Q: How can a nanobody grip a site that combines an oily patch, an exposed strand edge and a cluster of mixed charges? The target is a toprim domain-containing protein from Pseudomonadota, possibly one domain of it.

Target sequence: MSGVTQAEPGRILIAEGFATGVSLHEWFKQPCIVAFNAGNLEPVAKRIRALYPNHELIICGDNDESGAGQKAARAAALAVGGRYLLPPIVRTDFNDTINAWHDAANTEVAV

Starting nanobody: EVQLVESGGGLVEAGGSLRLSCVASGLTFSLYVMAWFRQVPGQEREFVSHINWSGGSTYYADSVKGRFTISRDNAKNAMYLQMNELKPDDTAVYYCAANKFEFSDTGYPRDYRFWGQGTQVTVSS

Predicted complex (target, then binder):
Amino acid sequence: MSGVTQAEPGRILIAEGFATGVSLHEWFKQPCIVAFNAGNLEPVAKRIRALYPNHELIICGDNDESGAGQKAARAAALAVGGRYLLPPIVRTDFNDTINAWHDAANTEVAV
Amino acid sequence: EVQLVESGGGLVEAGGSLRLSCVASGLTFSLYVMAWFRQVPGQEREFVSHINWSGGSTYYADSVKGRFTISRDNAKNAMYLQMNELKPDDTAVYYCAANKFEFSDTGYPRDYRFWGQGTQVTVSS
Repeated sequence: MSGVTQAEPGRILIAEGFATGVSLHEWFKQPCIVAFNAGNLEPVAKRIRALYPNHELIICGDNDESGAGQKAARAAALAVGGRYLLPPIVRTDFNDTINAWHDAANTEVAV
Repeated sequence: EVQLVESGGGLVEAGGSLRLSCVASGLTFSLYVMAWFRQVPGQEREFVSHINWSGGSTYYADSVKGRFTISRDNAKNAMYLQMNELKPDDTAVYYCAANKFEFSDTGYPRDYRFWGQGTQVTVSS
């Protein structure tokens, strides 16, 4: 009942696209759920929050010219008391961002 | 192998200045957001300052705003912390940290993947 040693809360990432989810999982070494579209980010985040009330939730939308993924990620994060990832360059093509993340990971394992 | 190496720490009188450097190797530096944290023995690491990939966005803990300035030189793979008007409360080991993602908020050590070994800053009264 009392005196429990505290532990860092678990962390779950929620990504819009599959490729984004793979990259985040490889980088963070943390569980990553893929919502498959921007409209699913908030419903998925709410389900995850209901299952894991004390986990840190980090939402990452795809970065495209419309901004729809980024808006959806921000809205989902606010709805569940989570955080969201900012794009590396405002309004940068997300495919370029994903490729940069993969290139950096490969560079990190080289001698 | 990724390495972050801090330098520039030392002993300084209150009101003085120091400039810390963090030199990175083993990574493509321009793809990383960088931060300074500090730690007093027996306490958790405390956020000091954060700088995005290009240097276009910077953030500071309230306790250092107006006195400390973070900067980076991507051509030299280096980040800096200019510390002015130093106070005894600034005494700590200062750590350089790196991550490739920028979060909607900052200040959490678990957001950073790579860390330096630290440099001691001691401010005498």

A: In the starting model, mostly through CDR3. Binder F101 and F103 cover the patch around target F28 and L85, binder residues 102 and 104 pair with the strand's backbone, and binder D105, R110 and D111 meet the charges. Numbering is sequential along each chain. Structures and binding changes alike come from a model's assessment of each predicted complex, not from measurement.

Q: With the start as the reference, meaning the best design so far, what do K100->R and E102->L in CDR3 do?

A: The variant scores below the reference. Arginine stays against target W27 but loses target W101, while leucine keeps the backbone hydrogen bond to target L86 without the packing. Either loss could matter.

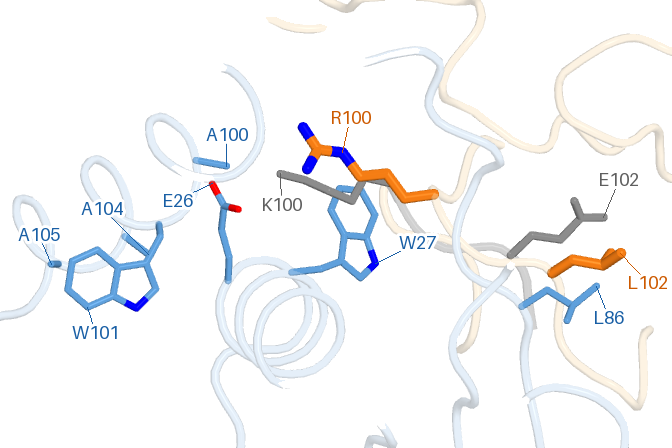
K100->R and E102->L near target W27, L86 and W101, with old side chains gray, new ones orange and target residues blue. Here and below, any dashes link polar atoms that lie close in one sampled model; the description keeps to bonds found in a majority of the models.

Q: What about Y32->S in CDR1, with K100->D and F101->R?

A: Together they are predicted to impair binding severely. Y32 grazes target W27, K100 rests against it, and F101 fills the hydrophobic patch. The variant has no reliable pose, so its contacts are unknown, but charging an oily contact is plausibly costly.

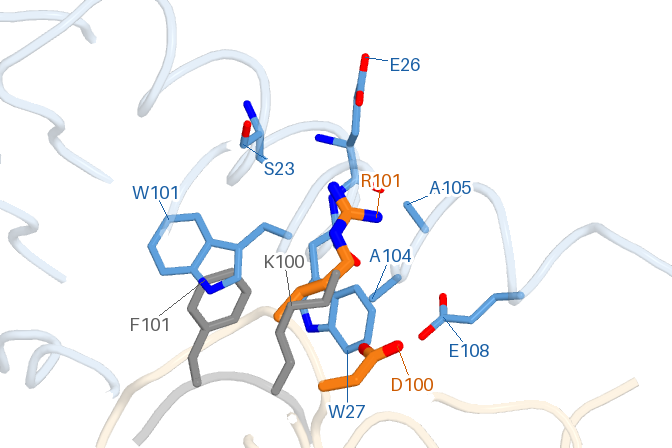
F101->R and K100->D overlaid on the reference pose, near target W27 and W101.

Q: And Y32->K alone?

A: It is far less likely to bind, by the model, which cannot place it confidently. The tyrosine only brushes target W27 and A104, so its contacts do not explain so large an effect.

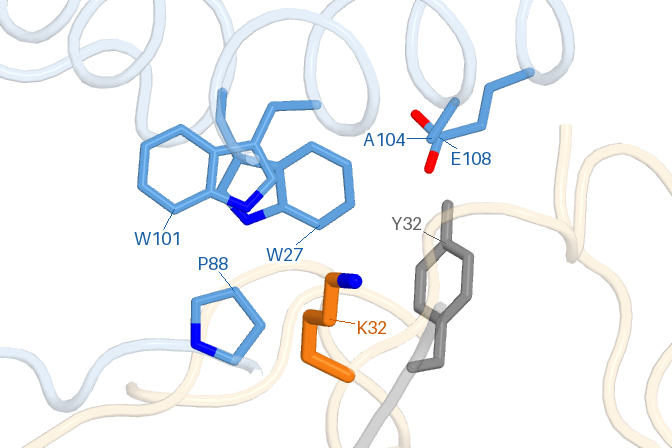
Y32->K overlaid on the reference pose, near target W27 and A104.

Q: What if Y32->K comes with K100->R?

A: This also scores far below the reference, with no dependable pose. Both original residues border target W27, and arginine at 100 evidently does not compensate for lysine at 32.

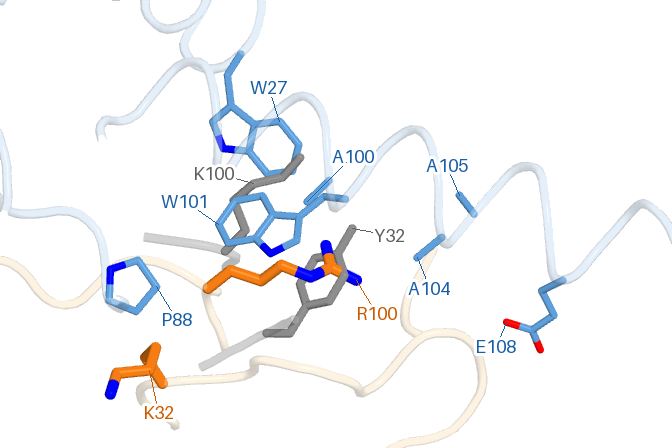
K100->R and Y32->K with target W27, W101 and A104.

Q: How about L31->K in CDR1, with F103->E and Y108->P in CDR3?

A: The set is computed to be strongly unfavorable, and its placement is uncertain. L31 skims target A100, Y108 leans on target R83, and F103 nestles among target F28, I58, R83 and L85. A carboxylate probably suits that niche poorly, though proline could also distort the loop.

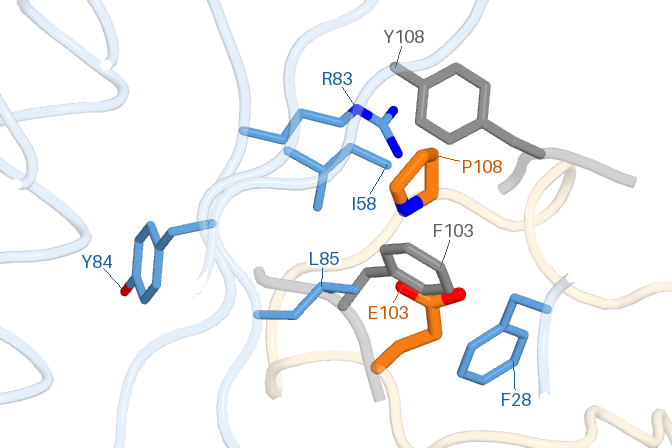
F103->E and Y108->P with target F28, I58, R83 and L85.

Q: What does F101->L do?

A: The variant is expected to be a much weaker binder, and no clear pose emerges. Phenylalanine spans target L24, W27, F28, L85 and W101. Leucine is hydrophobic too, which suggests that the ring's size and flatness matter.

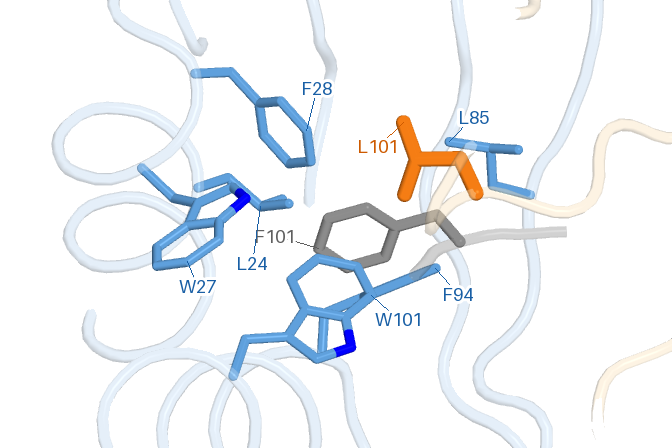
F101->L with target L24, W27, F28 and L85.

Q: And D111->S, further along CDR3?

A: It scores far below the reference and cannot be positioned reliably. Aspartate forms salt bridges with target R11 and R83. Neutral serine cannot replace them, which apparently outweighs any relief of repulsion from target E56.

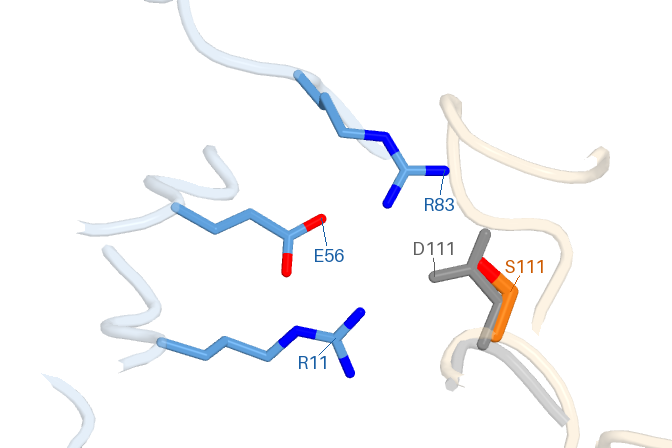
D111->S overlaid on the reference pose, near target R11, E56 and R83.

Q: What of W53->M in CDR2, with R113->S and F114->N in CDR3?

A: Predicted binding is greatly impaired, leaving the pose unresolved. W53 lies on target P87 and P88, R113 contacts target W27 and pairs with target E108, and F114 grazes that same tryptophan. All three side chains shrink, so blame cannot be assigned.

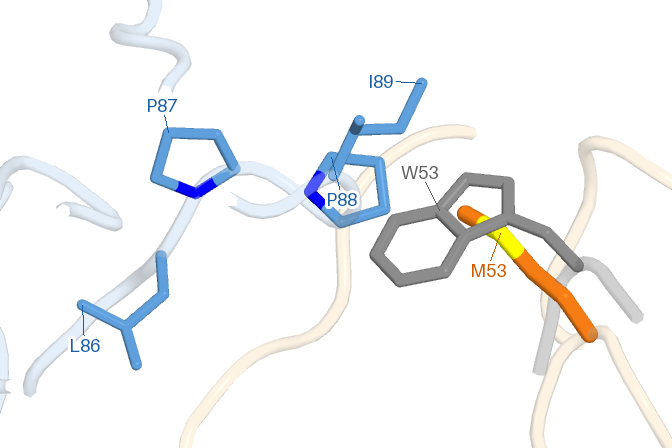
W53->M with target P87 and P88.

Q: How do L31->I, K100->R and S104->N fare?

A: They are predicted to improve binding, and this variant becomes the reference. Residue 31 moves its light touch from target A100 to I89, and R100 keeps target W27 while losing W101. In CDR3, N104 preserves serine's hydrogen bonds and packing with target Y84. Binder R113 gains a hydrogen bond to the backbone of target W27, which may help, but no single substitution can take credit.

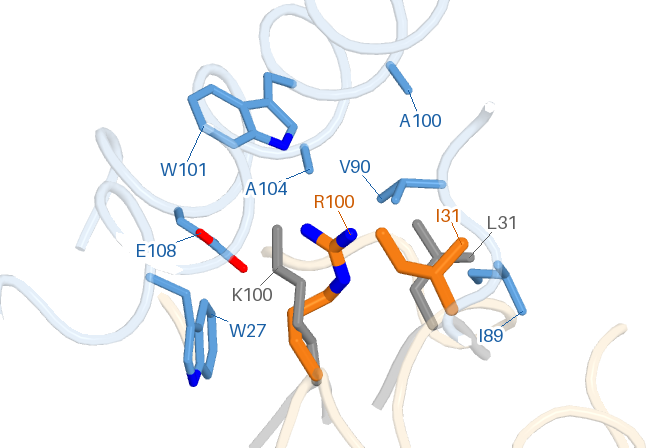
K100->R and L31->I with target W27, I89 and A100.

Q: What follows from N104->Y?

A: The model finds it far less likely to bind and gives no trustworthy pose. Asparagine, like serine, pairs with the strand at target Y84. A bulky ring may obstruct that close approach.

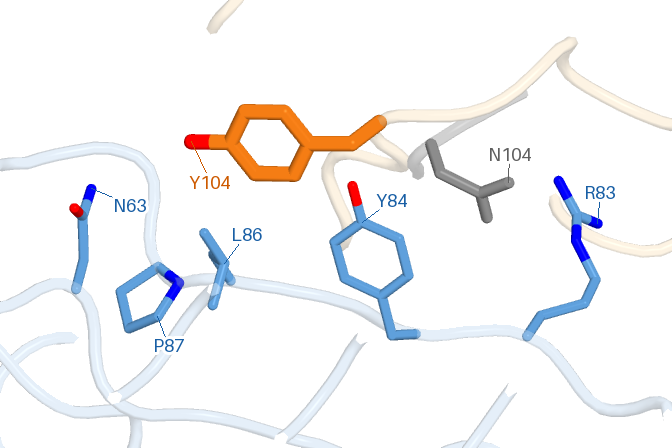
N104->Y with target R83, Y84 and L86.

Q: And Y32->D with D111->R?

A: The pair is computed to be highly unfavorable, with no settled placement. In the reference, Y32 now rests on target W27, while D111 bridges target R11 and R83. Another arginine there would probably be repelled, though losing the tyrosine may also contribute.

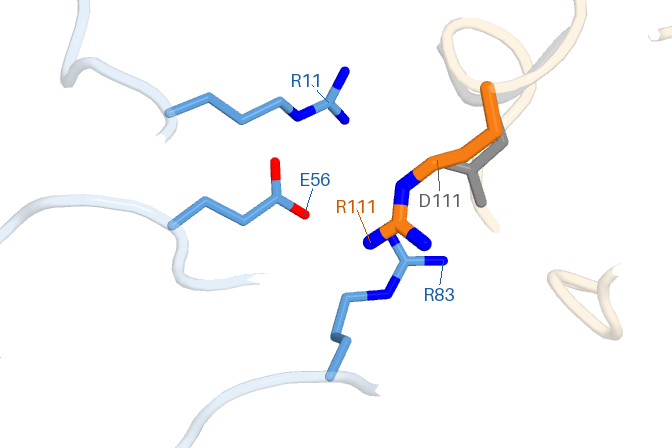
D111->R overlaid on the reference pose, near target R11 and R83.

Q: What about Y32->E by itself?

A: It scores far below the reference, again without a clear pose. Since either charge fares badly here, the likely cost is losing the tyrosine ring beside target W27.

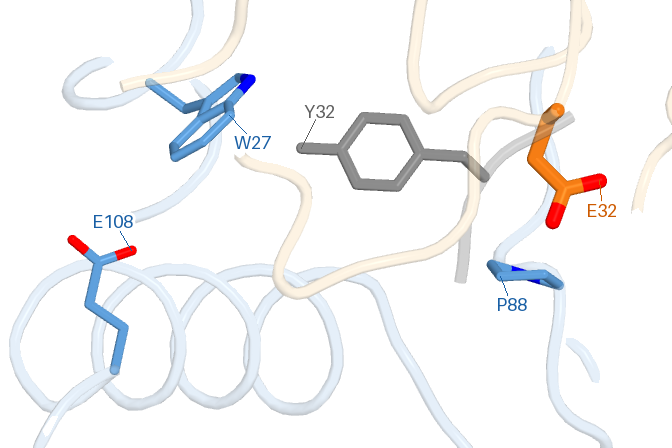
Y32->E with target W27, P88 and E108.

Q: What does F101->Y do?

A: This variant is expected to be a stronger binder and becomes the reference. Tyrosine retains target L24, W27, F28 and L85, giving up the previous reference's contacts with target S23 and P88. The pose shifts: binder Y32 now touches and hydrogen-bonds to target D103, and binder R100 reaches target A100. The gain may come from this resettling around a retained aromatic ring.

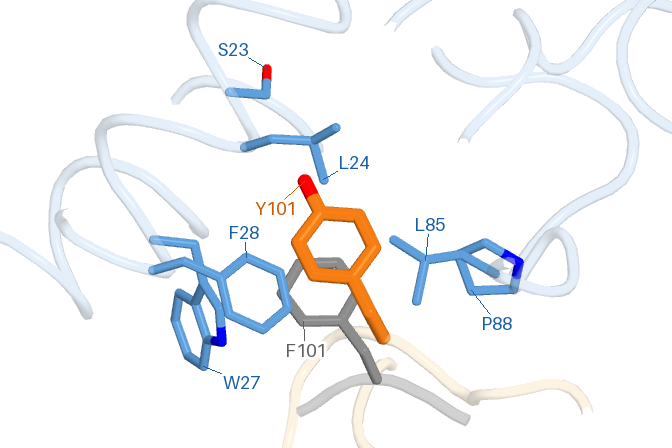
F101->Y with target L24, W27, F28 and L85.

Q: And F114->L?

A: It scores below the reference. Phenylalanine now contacts target W27 and D103, whereas leucine keeps only the tryptophan, presumably for lack of reach.

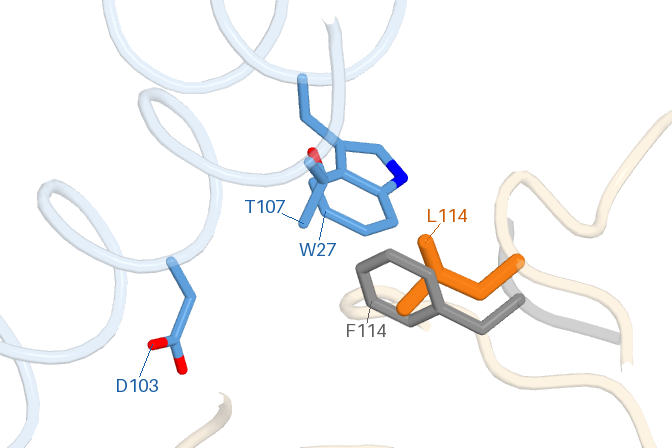
F114->L with target W27, D103 and T107.

Q: How about L27->A in CDR1, with Y101->L and D105->G in CDR3?

A: They are predicted to impair binding sharply, and the model cannot settle on a pose. Binder L27 only skims target D103, but Y101 covers the oily patch and D105 pairs with target R83. The result fits the earlier leucine at 101 without isolating it.

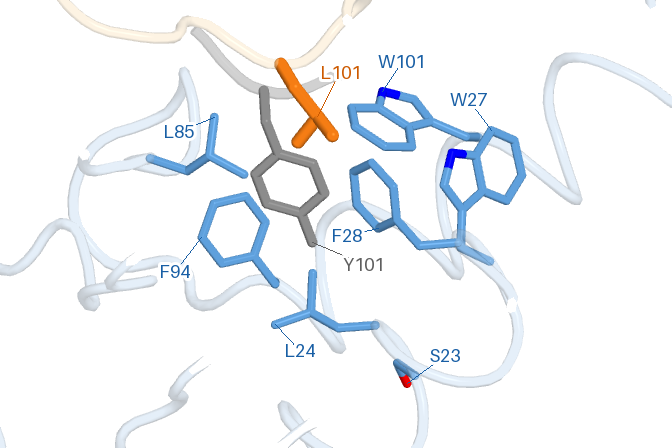
Y101->L with target L24, W27, F28 and L85.

Q: What comes of W53->A with N99->D in CDR3?

A: The pair is computed to be favorable, and both carry forward into the reference. Alanine gives up tryptophan's contact with target P88 and just brushes target I89. Aspartate keeps asparagine's hydrogen bond to target W27 and adds packing there. A carboxylate may be a better partner for the indole NH, but the two effects cannot be separated.

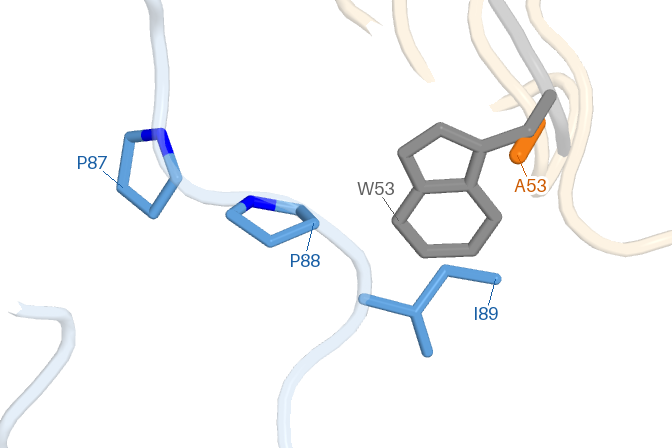
W53->A with target P87, P88 and I89.

Q: And D105->A?

A: Binding becomes far less likely, by the model, and the pose is uncertain. D105 holds target R83 through a backbone hydrogen bond and a salt bridge. Alanine could supply only the former, so the charge appears important.

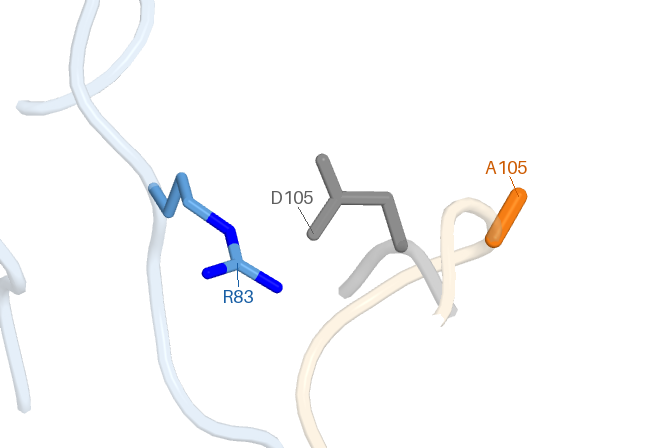
D105->A overlaid on the reference pose, near target R83.

Q: What about E102->V?

A: It scores far below the reference, with no reliable placement. Glutamate lies against target L86 while their backbones hydrogen-bond. Leucine earlier kept that bond but lost the packing, and shorter, branched valine may fit worse still, although the backgrounds differ.

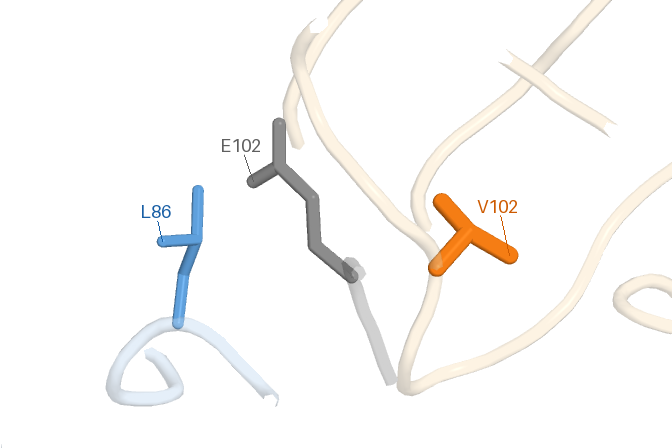
E102->V overlaid on the reference pose, near target L86.

Q: And R113->Y?

A: A much weaker binder is expected, and its contacts cannot be read confidently. Arginine lies along target W27 and A104, hydrogen-bonding to both backbones and to target T107. Tyrosine probably cannot reproduce that network with one hydroxyl.

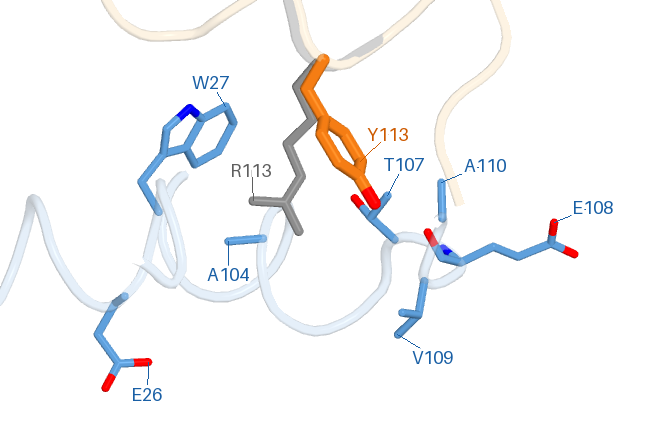
R113->Y overlaid on the reference pose, near target W27, A104 and T107.

Q: Which design is best overall?

A: The one carrying L31->I, W53->A, N99->D, K100->R, F101->Y and S104->N. It scores far above the start, with a confidently predicted interface.

Final sequence: EVQLVESGGGLVEAGGSLRLSCVASGLTFSIYVMAWFRQVPGQEREFVSHINASGGSTYYADSVKGRFTISRDNAKNAMYLQMNELKPDDTAVYYCAADRYEFNDTGYPRDYRFWGQGTQVTVSS

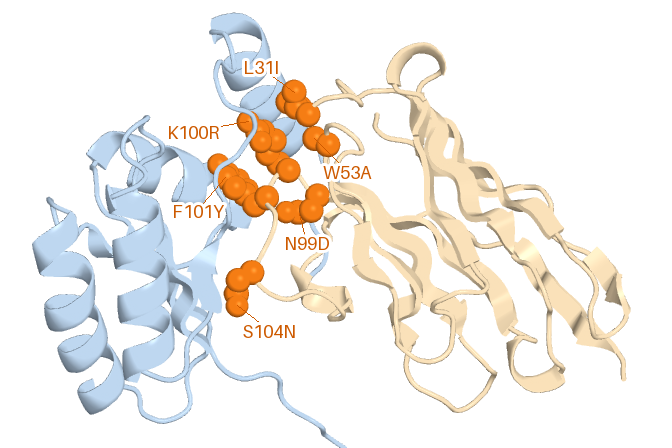
The final complex, with the target pale blue, the binder pale orange and the side chains that differ from the start as orange spheres.

Q: What does this target want from a binder?

A: The predictions favor aromatic cover for the oily patch: tyrosine over phenylalanine at binder position 101, with F103 alongside, though that residue is never changed alone. Around target W27, they favor binder Y32, F114 and the hydrogen-bonding R113. Binder D99 and R100 also sit there, but arrive only in combinations.

At the strand edge, they favor glutamate at binder 102 and a small polar residue at 104, pairing with target L86 and Y84. Target R83 and R11 call for acidic partners, supplied by binder D105 and D111. The tryptophan at binder 53 appears dispensable, at least alongside D99.

In the binder, the predictions argue against charge at 32, leucine at 101 or 114, valine at 102, tyrosine at 104 or 113, and removing the negative charge at 105 or 111.